# Sequence changes in a nanobody modelled against a Uma2 family endonuclease

The target is a Uma2 family endonuclease from Bacillaceae, shown here as a sequence that may be a single domain of the full protein. The binder is a nanobody of 120 residues. All structures and all effects on binding described below are computed by a prediction model; none has been measured in a laboratory.

Target sequence: MNPESSKLYTYADYVQWDGRWELIDGKAYNMSPSPTWEHQFAVMELSFAFRSHFQNKNCYVAIAPFDVRLSESDDYTYAKHVVQPDISVICNRNNLTPNGCLDAPTLIVEVLSPSTALKVYLII

Starting binder sequence: EVQLVESGGGLVQPGGSLRLSCTTSTSISRFDVMGWYRQAPGKQRELVASISSKGSTLYADSMKGRFTISRDNARNTVFLEMNNLTTEDTAVYYCNAMRILGNKLVDKYWGQGTQVTVSS

Computed backbone of the complex, before any changes:
Amino acid sequence: MNPESSKLYTYADYVQWDGRWELIDGKAYNMSPSPTWEHQFAVMELSFAFRSHFQNKNCYVAIAPFDVRLSESDDYTYAKHVVQPDISVICNRNNLTPNGCLDAPTLIVEVLSPSTALKVYLII
Amino acid sequence: EVQLVESGGGLVQPGGSLRLSCTTSTSISRFDVMGWYRQAPGKQRELVASISSKGSTLYADSMKGRFTISRDNARNTVFLEMNNLTTEDTAVYYCNAMRILGNKLVDKYWGQGTQVTVSS
Repeated sequence: MNPESSKLYTYADYVQWDGRWELIDGKAYNMSPSPTWEHQFAVMELSFAFRSHFQNKNCYVAIAPFDVRLSESDDYTYAKHVVQPDISVICNRNNLTPNGCLDAPTLIVEVLSPSTALKVYLII
Repeated sequence: EVQLVESGGGLVQPGGSLRLSCTTSTSISRFDVMGWYRQAPGKQRELVASISSKGSTLYADSMKGRFTISRDNARNTVFLEMNNLTTEDTAVYYCNAMRILGNKLVDKYWGQGTQVTVSS
């Protein structure tokens, strides 16, 4: 099952889809099929640097695929924002669940390409 | 083995009310979302209402204000109260339960459905 571009969705819909998607304000966006080897290498190098920096600071470093949900309520089942940052640093371990991160990570990093140039997040 | 059994359907006049029940063979607390869908003849199955394990509810726009979903964990039952029914509400109503792990649906269950017919 795949989303329609004109319809609004929540996380409860998102979990039923095939492939990789994001939700931004209820709208579904298809993720790129596969990153280039250069993108993969950059993510690896950066994640190693972040992992090394944060290793003794009680933080978790995650790489995509990794869901981050933002919701106006404390029940994230119907979240209208589901994003997958290339790298996420989570220092509030209470936000970690088996299903990803609830609420904003301490820091996110997107490795930019022409297709992702307008999608940059820095969350503190 | 998980079973969902709907009841409470039937024939009702326009403006009438019905209460649907969906009883599960296991604790409903194990599901992240339970809800009601309906399918009218010649139409696709559509969401009516759903309720999360924390009690948050979601209603289809056309049902807002007329329908109420609720749950009773002690009785392993989810209810749909339908008020001010019209002929457009005539459909088979299905109970649904979903369990999510990781970021994917790992279990999805359907009941057999209960017929609701609204006619004068």

Numbering runs sequentially along each chain. In the starting model, the binder faces two parts of the target: a helix carrying Tyr11, Val15 and Gln16, and loops carrying Asp74, Asp75, Thr77, Tyr78 and Asn99. The binder's CDR2 lies over the Asp74 to Tyr78 loop, while its CDR3 reaches the helix and Asn99. Each mutant below is built on the best design so far and compared with it.

## 1. p.Ser50Val

Ser50 sits in CDR2 of the binder, where it hydrogen-bonds to target Tyr78. The swap replaces a small polar side chain with a greasy one.

Swap in p.Ser50Val and the binder is predicted to end up a much weaker binder, so the starting design stays in place. The model finds no placement it trusts, and no new contacts can be read. A likely reason is that valine's side chain cannot form a hydrogen bond to Tyr78.

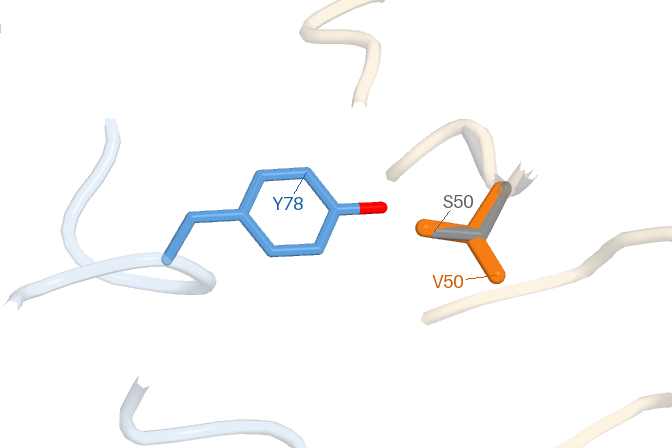
Binder p.Ser50Val (old side chain gray, new one orange) near target Tyr78 (blue), with the mutant laid onto the earlier design's pose. Throughout, dashed lines are the polar contacts of just the one model drawn; the text counts only contacts that most of the models share.

## 2. p.Lys54Glu

Lys54, also in CDR2, hydrogen-bonds to the backbone of target Asp74 and lies against Asp75. The swap turns a positive charge into a negative one.

p.Lys54Glu within the binding region of the binder is predicted to disfavor binding to the target strongly, and it is not kept. Again the model offers no reliable pose. Charge probably explains it: glutamate would face two aspartates that suit a lysine.

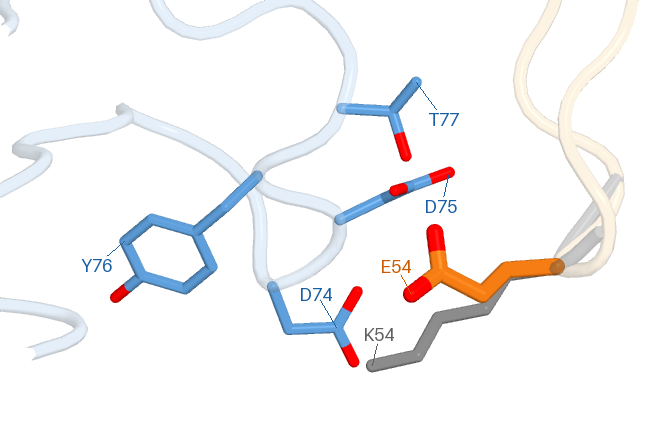
Binder p.Lys54Glu near target Asp74, Asp75, Tyr76 and Thr77, with the mutant laid onto the earlier design's pose.

## 3. p.Leu101Tyr

Leu101 is in CDR3, where it makes only slight contact with target Pro98 and Asn99. The swap brings in a larger, aromatic side chain with a hydroxyl group.

Honestly, the p.Leu101Tyr mutant looks like an improvement in the model, and Tyr101 is carried forward. The new side chain rests against Pro98. Nearby, binder Asn103 gains a hydrogen bond to Tyr11 and contact with Asn99. The likely benefit is that the bigger aromatic ring covers more of the proline than leucine did.

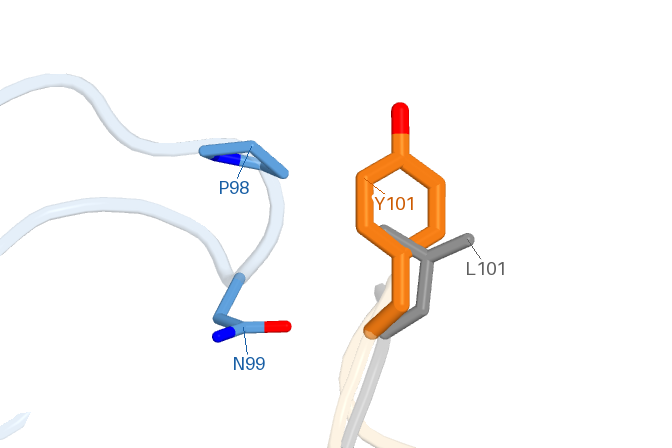
Binder p.Leu101Tyr near target Pro98 and Asn99.

## 4. p.Lys54Asn and p.Tyr101Gln

This mutant revisits two positions. Lys54 bonds to the backbone of Asp74 and lies against Asp75; Tyr101 covers Pro98. Both replacements are polar and uncharged.

Mutant p.Lys54Asn with p.Tyr101Gln; the target binding is predicted to be greatly diminished, and both swaps are dropped. No trustworthy pose emerges. The pair gives up a positive charge beside aspartates and an aromatic ring beside proline, either of which could matter; the result cannot be assigned to one of them.

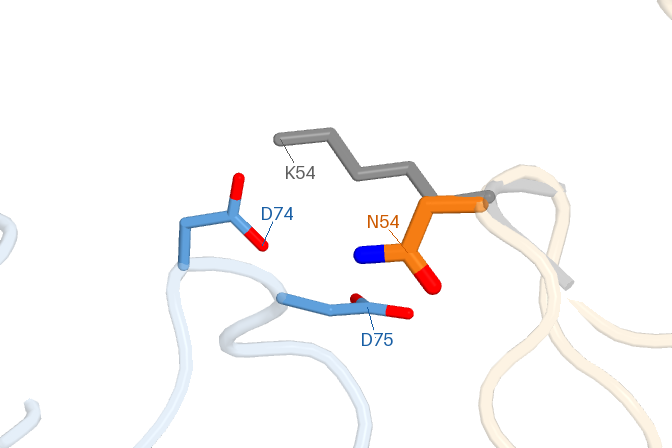
Binder p.Lys54Asn near target Asp74 and Asp75, with the mutant laid onto the earlier design's pose.

## 5. p.Leu58Ser and p.Tyr101Phe

Leu58, at the end of CDR2, lies against target Tyr78, and Tyr101 against Pro98. Serine is smaller and more polar than leucine; phenylalanine keeps tyrosine's ring but lacks its hydroxyl.

Swap in p.Leu58Ser and p.Tyr101Phe together and the model expects a weaker binder, so Leu58 and Tyr101 remain. Yet Ser58 still touches Tyr78 and Phe101 still touches Pro98. The contacts therefore do not explain the loss, though serine's smaller greasy surface may contribute.

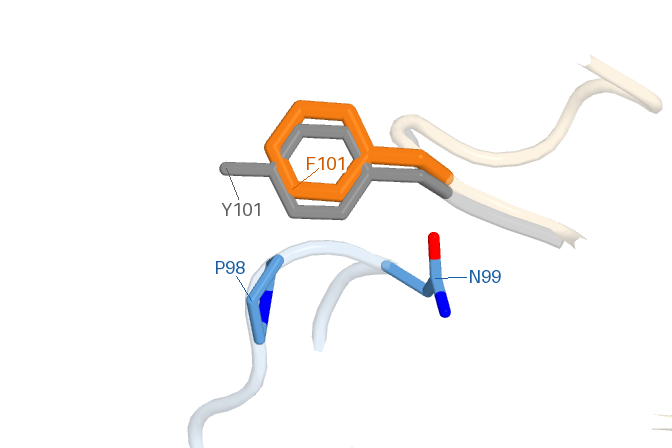
Binder p.Tyr101Phe near target Pro98 and Asn99.

## 6. p.Ser56Ile and p.Gly102Gln

Ser56 in CDR2 hydrogen-bonds to target Asp75 and touches both Asp75 and Tyr78. Gly102 in CDR3 uses its backbone to hydrogen-bond to Asn99. Both swaps add bulk, and isoleucine also removes polarity.

The pair p.Ser56Ile and p.Gly102Gln within the binding region of the binder is predicted to disfavor binding to the target by a wide margin. Neither is retained, and the model gives no dependable pose. Isoleucine's side chain cannot replace the hydrogen bond to Asp75, a plausible part of the loss, but the share due to each swap is unknown.

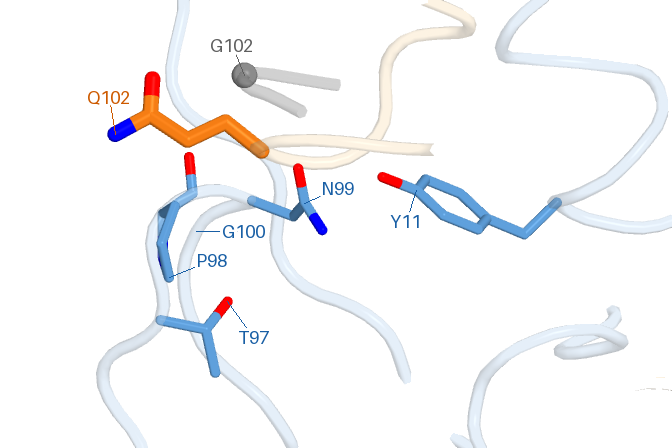
Binder p.Gly102Gln near target Tyr11, Thr97, Pro98, Asn99 and Gly100, with the mutant laid onto the earlier design's pose.

## 7. p.Leu58Ile and p.Lys104Gly

Leu58 lies against target Tyr78. Lys104, in CDR3, hydrogen-bonds to the backbone of Trp17. One swap exchanges two greasy side chains of equal size; the other removes a long, charged side chain altogether.

Honestly, the mutant with p.Leu58Ile and p.Lys104Gly looks like an improvement, as far as the prediction goes. Both swaps are carried forward. Ile58 keeps the contact with Tyr78, while Gly104 only grazes Asn99. Elsewhere, Met98 now reaches Ala12, Val106 reaches Val15, and the backbone of Tyr101 hydrogen-bonds to Asn99. In exchange, Tyr101 leaves Pro98, Ile100 leaves Tyr11, and Asn103 loses its bond to Tyr11. Removing the bulk at 104 may let CDR3 settle differently, but the two swaps are not separated.

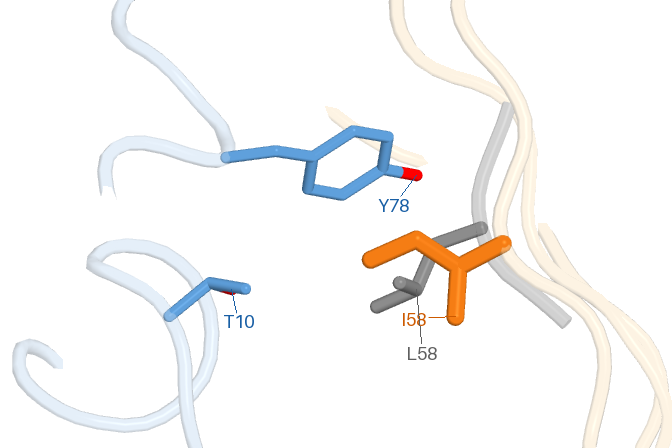
Binder p.Leu58Ile near target Thr10 and Tyr78.

## 8. p.Ser50Leu and p.Ser52Thr

Ser50 hydrogen-bonds to target Tyr78. Ser52 hydrogen-bonds to Asp75, touches Thr77 and Tyr78, and adds a backbone hydrogen bond to Tyr78. Leucine is greasy and larger; threonine keeps the hydroxyl but adds a methyl group.

Mutant p.Ser50Leu with p.Ser52Thr; the target binding is computed to be greatly diminished, and both serines stay. The model cannot place this binder with confidence. Leucine's inability to hydrogen-bond through its side chain is one likely cause, while the effect of threonine remains unresolved.

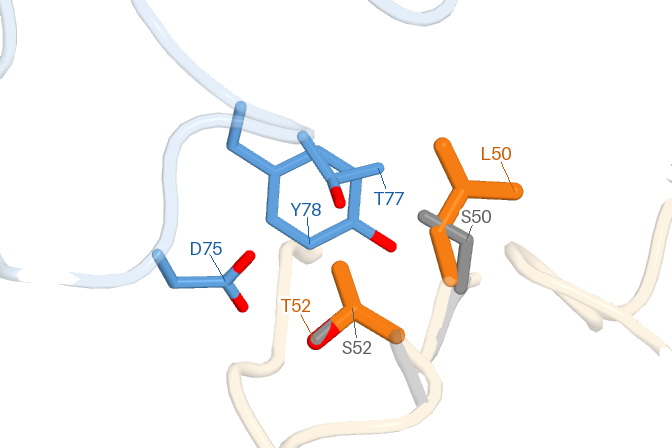
Binder p.Ser52Thr and p.Ser50Leu near target Asp75, Thr77 and Tyr78, with the mutant laid onto the earlier design's pose.

## 9. p.Ile100Phe and p.Gly102Phe

Ile100 lies against target Val15, and the backbone of Gly102 hydrogen-bonds to Asn99. Here both CDR3 residues become large and aromatic.

Swap in p.Ile100Phe and p.Gly102Phe and the binder is predicted to end up a weaker binder; neither is kept. Phe100 touches Tyr11, Val15 and Thr77, and Phe102 touches Pro98. Val33 also gains Thr77 and Tyr78, and Tyr37 bonds to Gln16. Against this, the Gly102 bond to Asn99, Met98's contact with Ala12 and Lys108's bond to Gln16 disappear. Perhaps the added bulk displaces these contacts; more greasy contact, in any case, does not bring a better prediction.

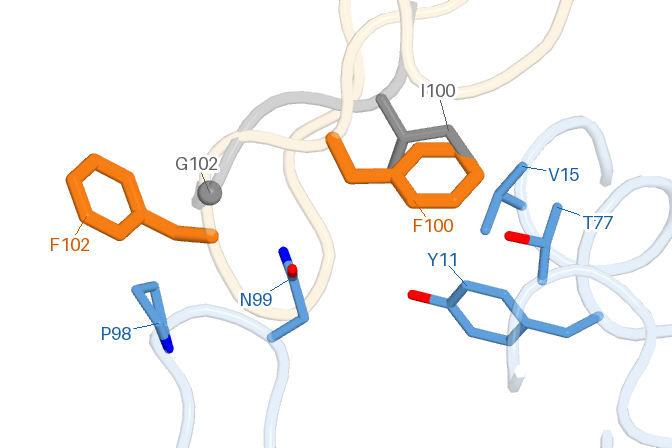
Binder p.Ile100Phe and p.Gly102Phe near target Tyr11, Val15, Thr77, Pro98 and Asn99.

## 10. p.Ser52Val and p.Ser56Leu

Both serines hydrogen-bond to target Asp75 and touch Tyr78; Ser52 also touches Thr77 and bonds to Tyr78 through its backbone. Both replacements are greasy.

The pair p.Ser52Val and p.Ser56Leu within the binding region of the binder is predicted to disfavor binding to the target severely, so the best design so far is unchanged. The binder is modelled in a different pose, with Val52 just grazing Leu122 and Leu56 lying against Ile124. Losing two polar partners for Asp75 probably weakens the original arrangement, though the swaps cannot be told apart.

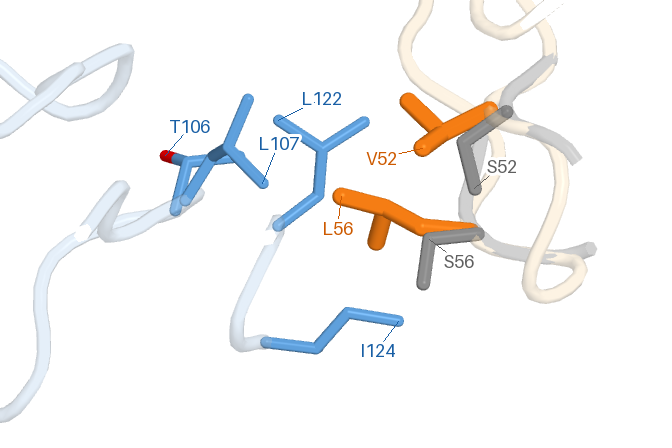
Binder p.Ser56Leu and p.Ser52Val near target Thr106, Leu107, Leu122 and Ile124, with the old binder laid onto the new pose.

## 11. p.Ser56Asn

Ser56 is now changed alone. It hydrogen-bonds to target Asp75 and touches Asp75 and Tyr78. Asparagine is also polar, but larger.

Honestly, the p.Ser56Asn mutant looks like a step backward in the prediction, and Ser56 stays. Asn56 keeps the bond and both contacts, yet Ser52 loses its contact with Thr77. The extra size may disturb its neighbor, although this small change hardly accounts for the result.

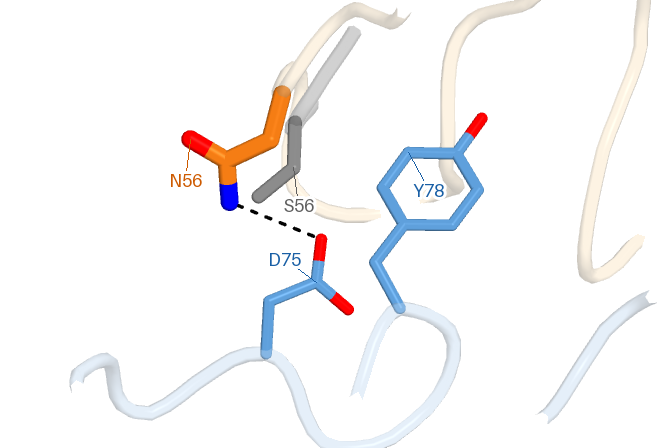
Binder p.Ser56Asn near target Asp75 and Tyr78.

## 12. p.Ile58Asp and p.Ile100Leu

Ile58 lies against target Tyr78 and Ile100 against Val15. One swap introduces a negative charge; the other changes only the shape of a greasy side chain.

Mutant p.Ile58Asp with p.Ile100Leu; the target binding is predicted to be heavily diminished, and both isoleucines remain. Asp58 still touches Tyr78 but comes close to target Asp13, while Leu100 makes only slight contacts. Met98 loses Ala12, and the bonds from Tyr101 to Asn99 and Lys108 to Gln16 vanish. Repulsion between the two aspartates is a likely contributor, but the pair leaves its weight uncertain.

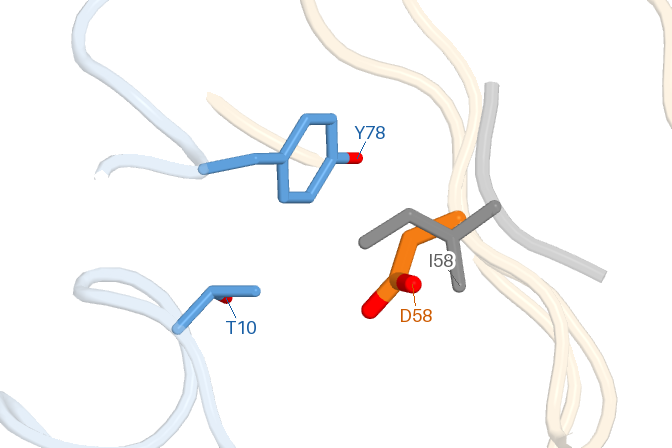
Binder p.Ile58Asp near target Thr10 and Tyr78.

## 13. p.Ser56Leu

This mutant tests leucine at position 56 without a second swap. Ser56 still bonds to target Asp75 and touches Tyr78.

Swap in p.Ser56Leu and the binder is expected to end up a far weaker binder, so serine is retained. The model has no firm pose to show. Leucine's side chain cannot hydrogen-bond to Asp75, which plausibly explains much of the loss.

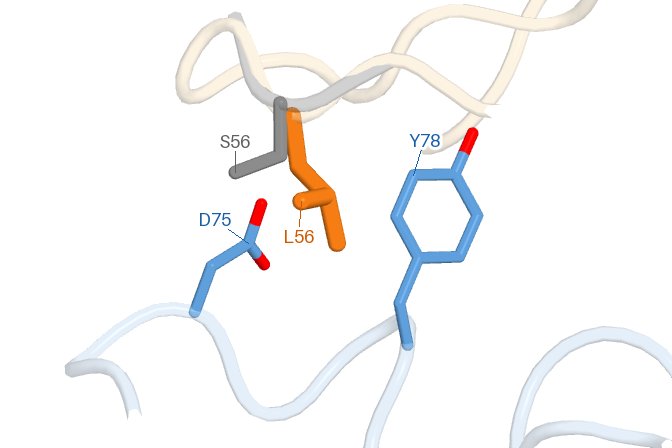
Binder p.Ser56Leu near target Asp75 and Tyr78, with the mutant laid onto the earlier design's pose.

## 14. p.Lys54Leu

Lys54 bonds to the backbone of target Asp74 and lies against Asp75. Leucine keeps some greasy bulk but has no charge.

p.Lys54Leu within the binding region of the binder is predicted to disfavor binding to the target greatly, and Lys54 stays. Leu54 still lies against Asp75, but the hydrogen bond to Asp74 is gone. Contact alone seems insufficient here; the lost positive charge and polarity probably matter more.

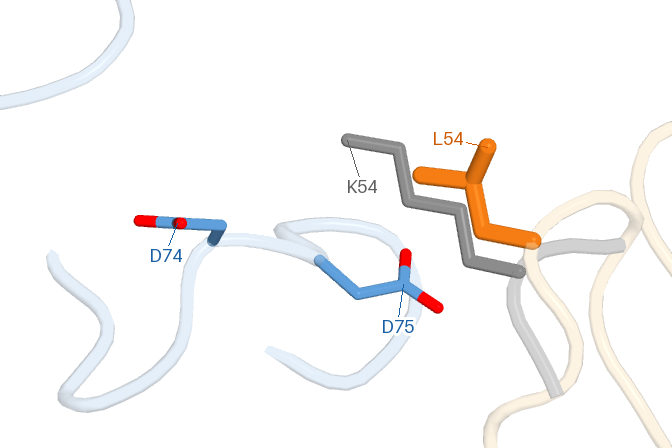
Binder p.Lys54Leu near target Asp74 and Asp75.

## 15. p.Asn103Lys

Asn103, in CDR3, makes only slight contact with target Asn99 in the best design so far. Lysine is longer and positively charged.

Honestly, the p.Asn103Lys mutant looks like a wash in the model, and it is not carried forward. Lys103 touches Tyr14 and Val15 and bonds to the backbone of Trp17 and Gly19. Gly104 gains a backbone-to-backbone bond with Val15, and Val33 touches Tyr78. However, Ser52 loses Thr77 and Gly102 loses its bond to Asn99. The gains and losses may roughly cancel.

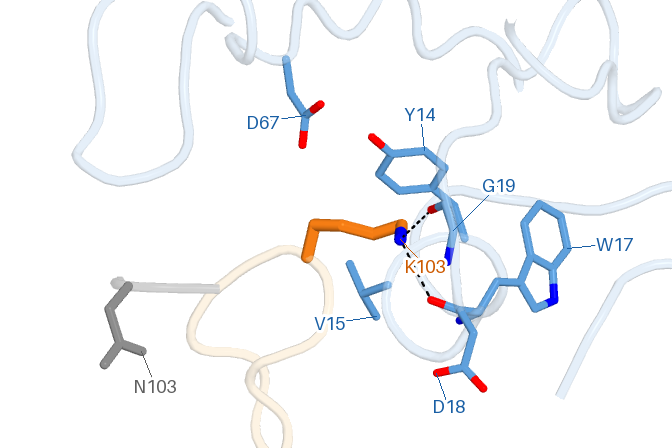
Binder p.Asn103Lys near target Tyr14, Val15, Trp17, Asp18, Gly19 and Asp67, with the old binder laid onto the new pose.

## 16. p.Tyr101Phe and p.Gly104Phe

The backbone of Tyr101 hydrogen-bonds to target Asn99, and Gly104 only grazes that residue. The swaps remove a hydroxyl at 101 and add a large ring at 104.

Mutant p.Tyr101Phe with p.Gly104Phe; the target binding is predicted to be greatly diminished, and neither swap is kept. Phe101 makes only slight contact with Asn99, Phe104 holds no steady contact, and Met98 loses Ala12. The bulk at 104 may disturb CDR3, but the pair does not isolate it.

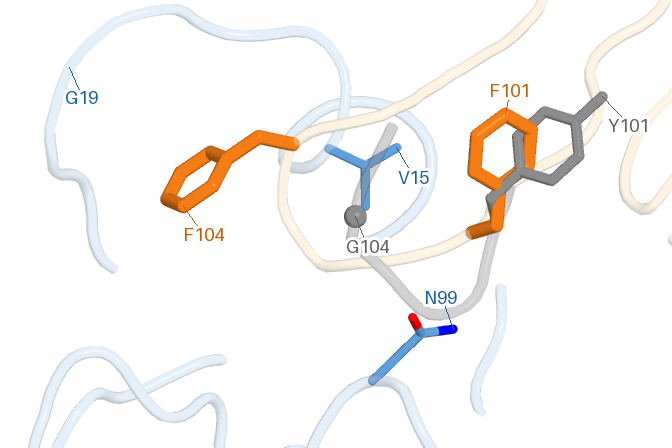
Binder p.Gly104Phe and p.Tyr101Phe near target Val15, Gly19 and Asn99.

## The final design

The overall best is the mutant from the seventh trial, which carries p.Leu58Ile, p.Leu101Tyr and p.Lys104Gly. It is predicted to be a far stronger binder than the start, with moderate confidence in its modelled interface.

Final binder sequence: EVQLVESGGGLVQPGGSLRLSCTTSTSISRFDVMGWYRQAPGKQRELVASISSKGSTIYADSMKGRFTISRDNARNTVFLEMNNLTTEDTAVYYCNAMRIYGNGLVDKYWGQGTQVTVSS

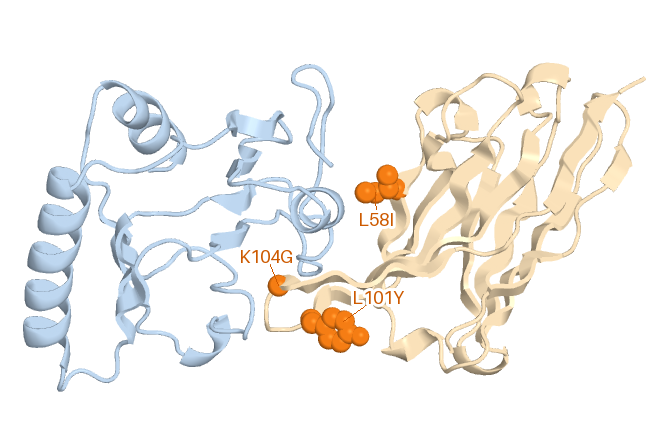
The whole final complex, with the target pale blue, the binder pale orange, and the side chains that differ from the start as orange spheres.

## What this target wants from a binder

Against the Asp74 to Tyr78 loop, the predictions favor a polar CDR2 with one positive charge. Position 54 favors lysine: glutamate and leucine each fail alone, and asparagine fails in a pair. Position 50 favors serine, which bonds to Tyr78; valine alone is much worse. Position 56 favors a small polar residue, since leucine alone is far worse and even asparagine is worse. Serine also looks best at 52, though its replacements were only tried in pairs. At 58, a greasy side chain against Tyr78 seems suitable and a negative charge risky, again from paired swaps.

Against the helix and Asn99, CDR3 appears to need shape more than added bulk. Tyrosine at 101 is favored over leucine by a direct comparison. Isoleucine at 100 and glycine at 102 and 104 belong to the best prediction, and larger aromatic residues there accompany losses, but only in combination. Position 103 tolerates either asparagine or lysine. Met98, Val106 and Lys108 also contact the helix in the final model, but were never varied. Overall, the predictions advise against greasy or negative replacements facing the aspartates, and against assuming that more contacts mean stronger binding.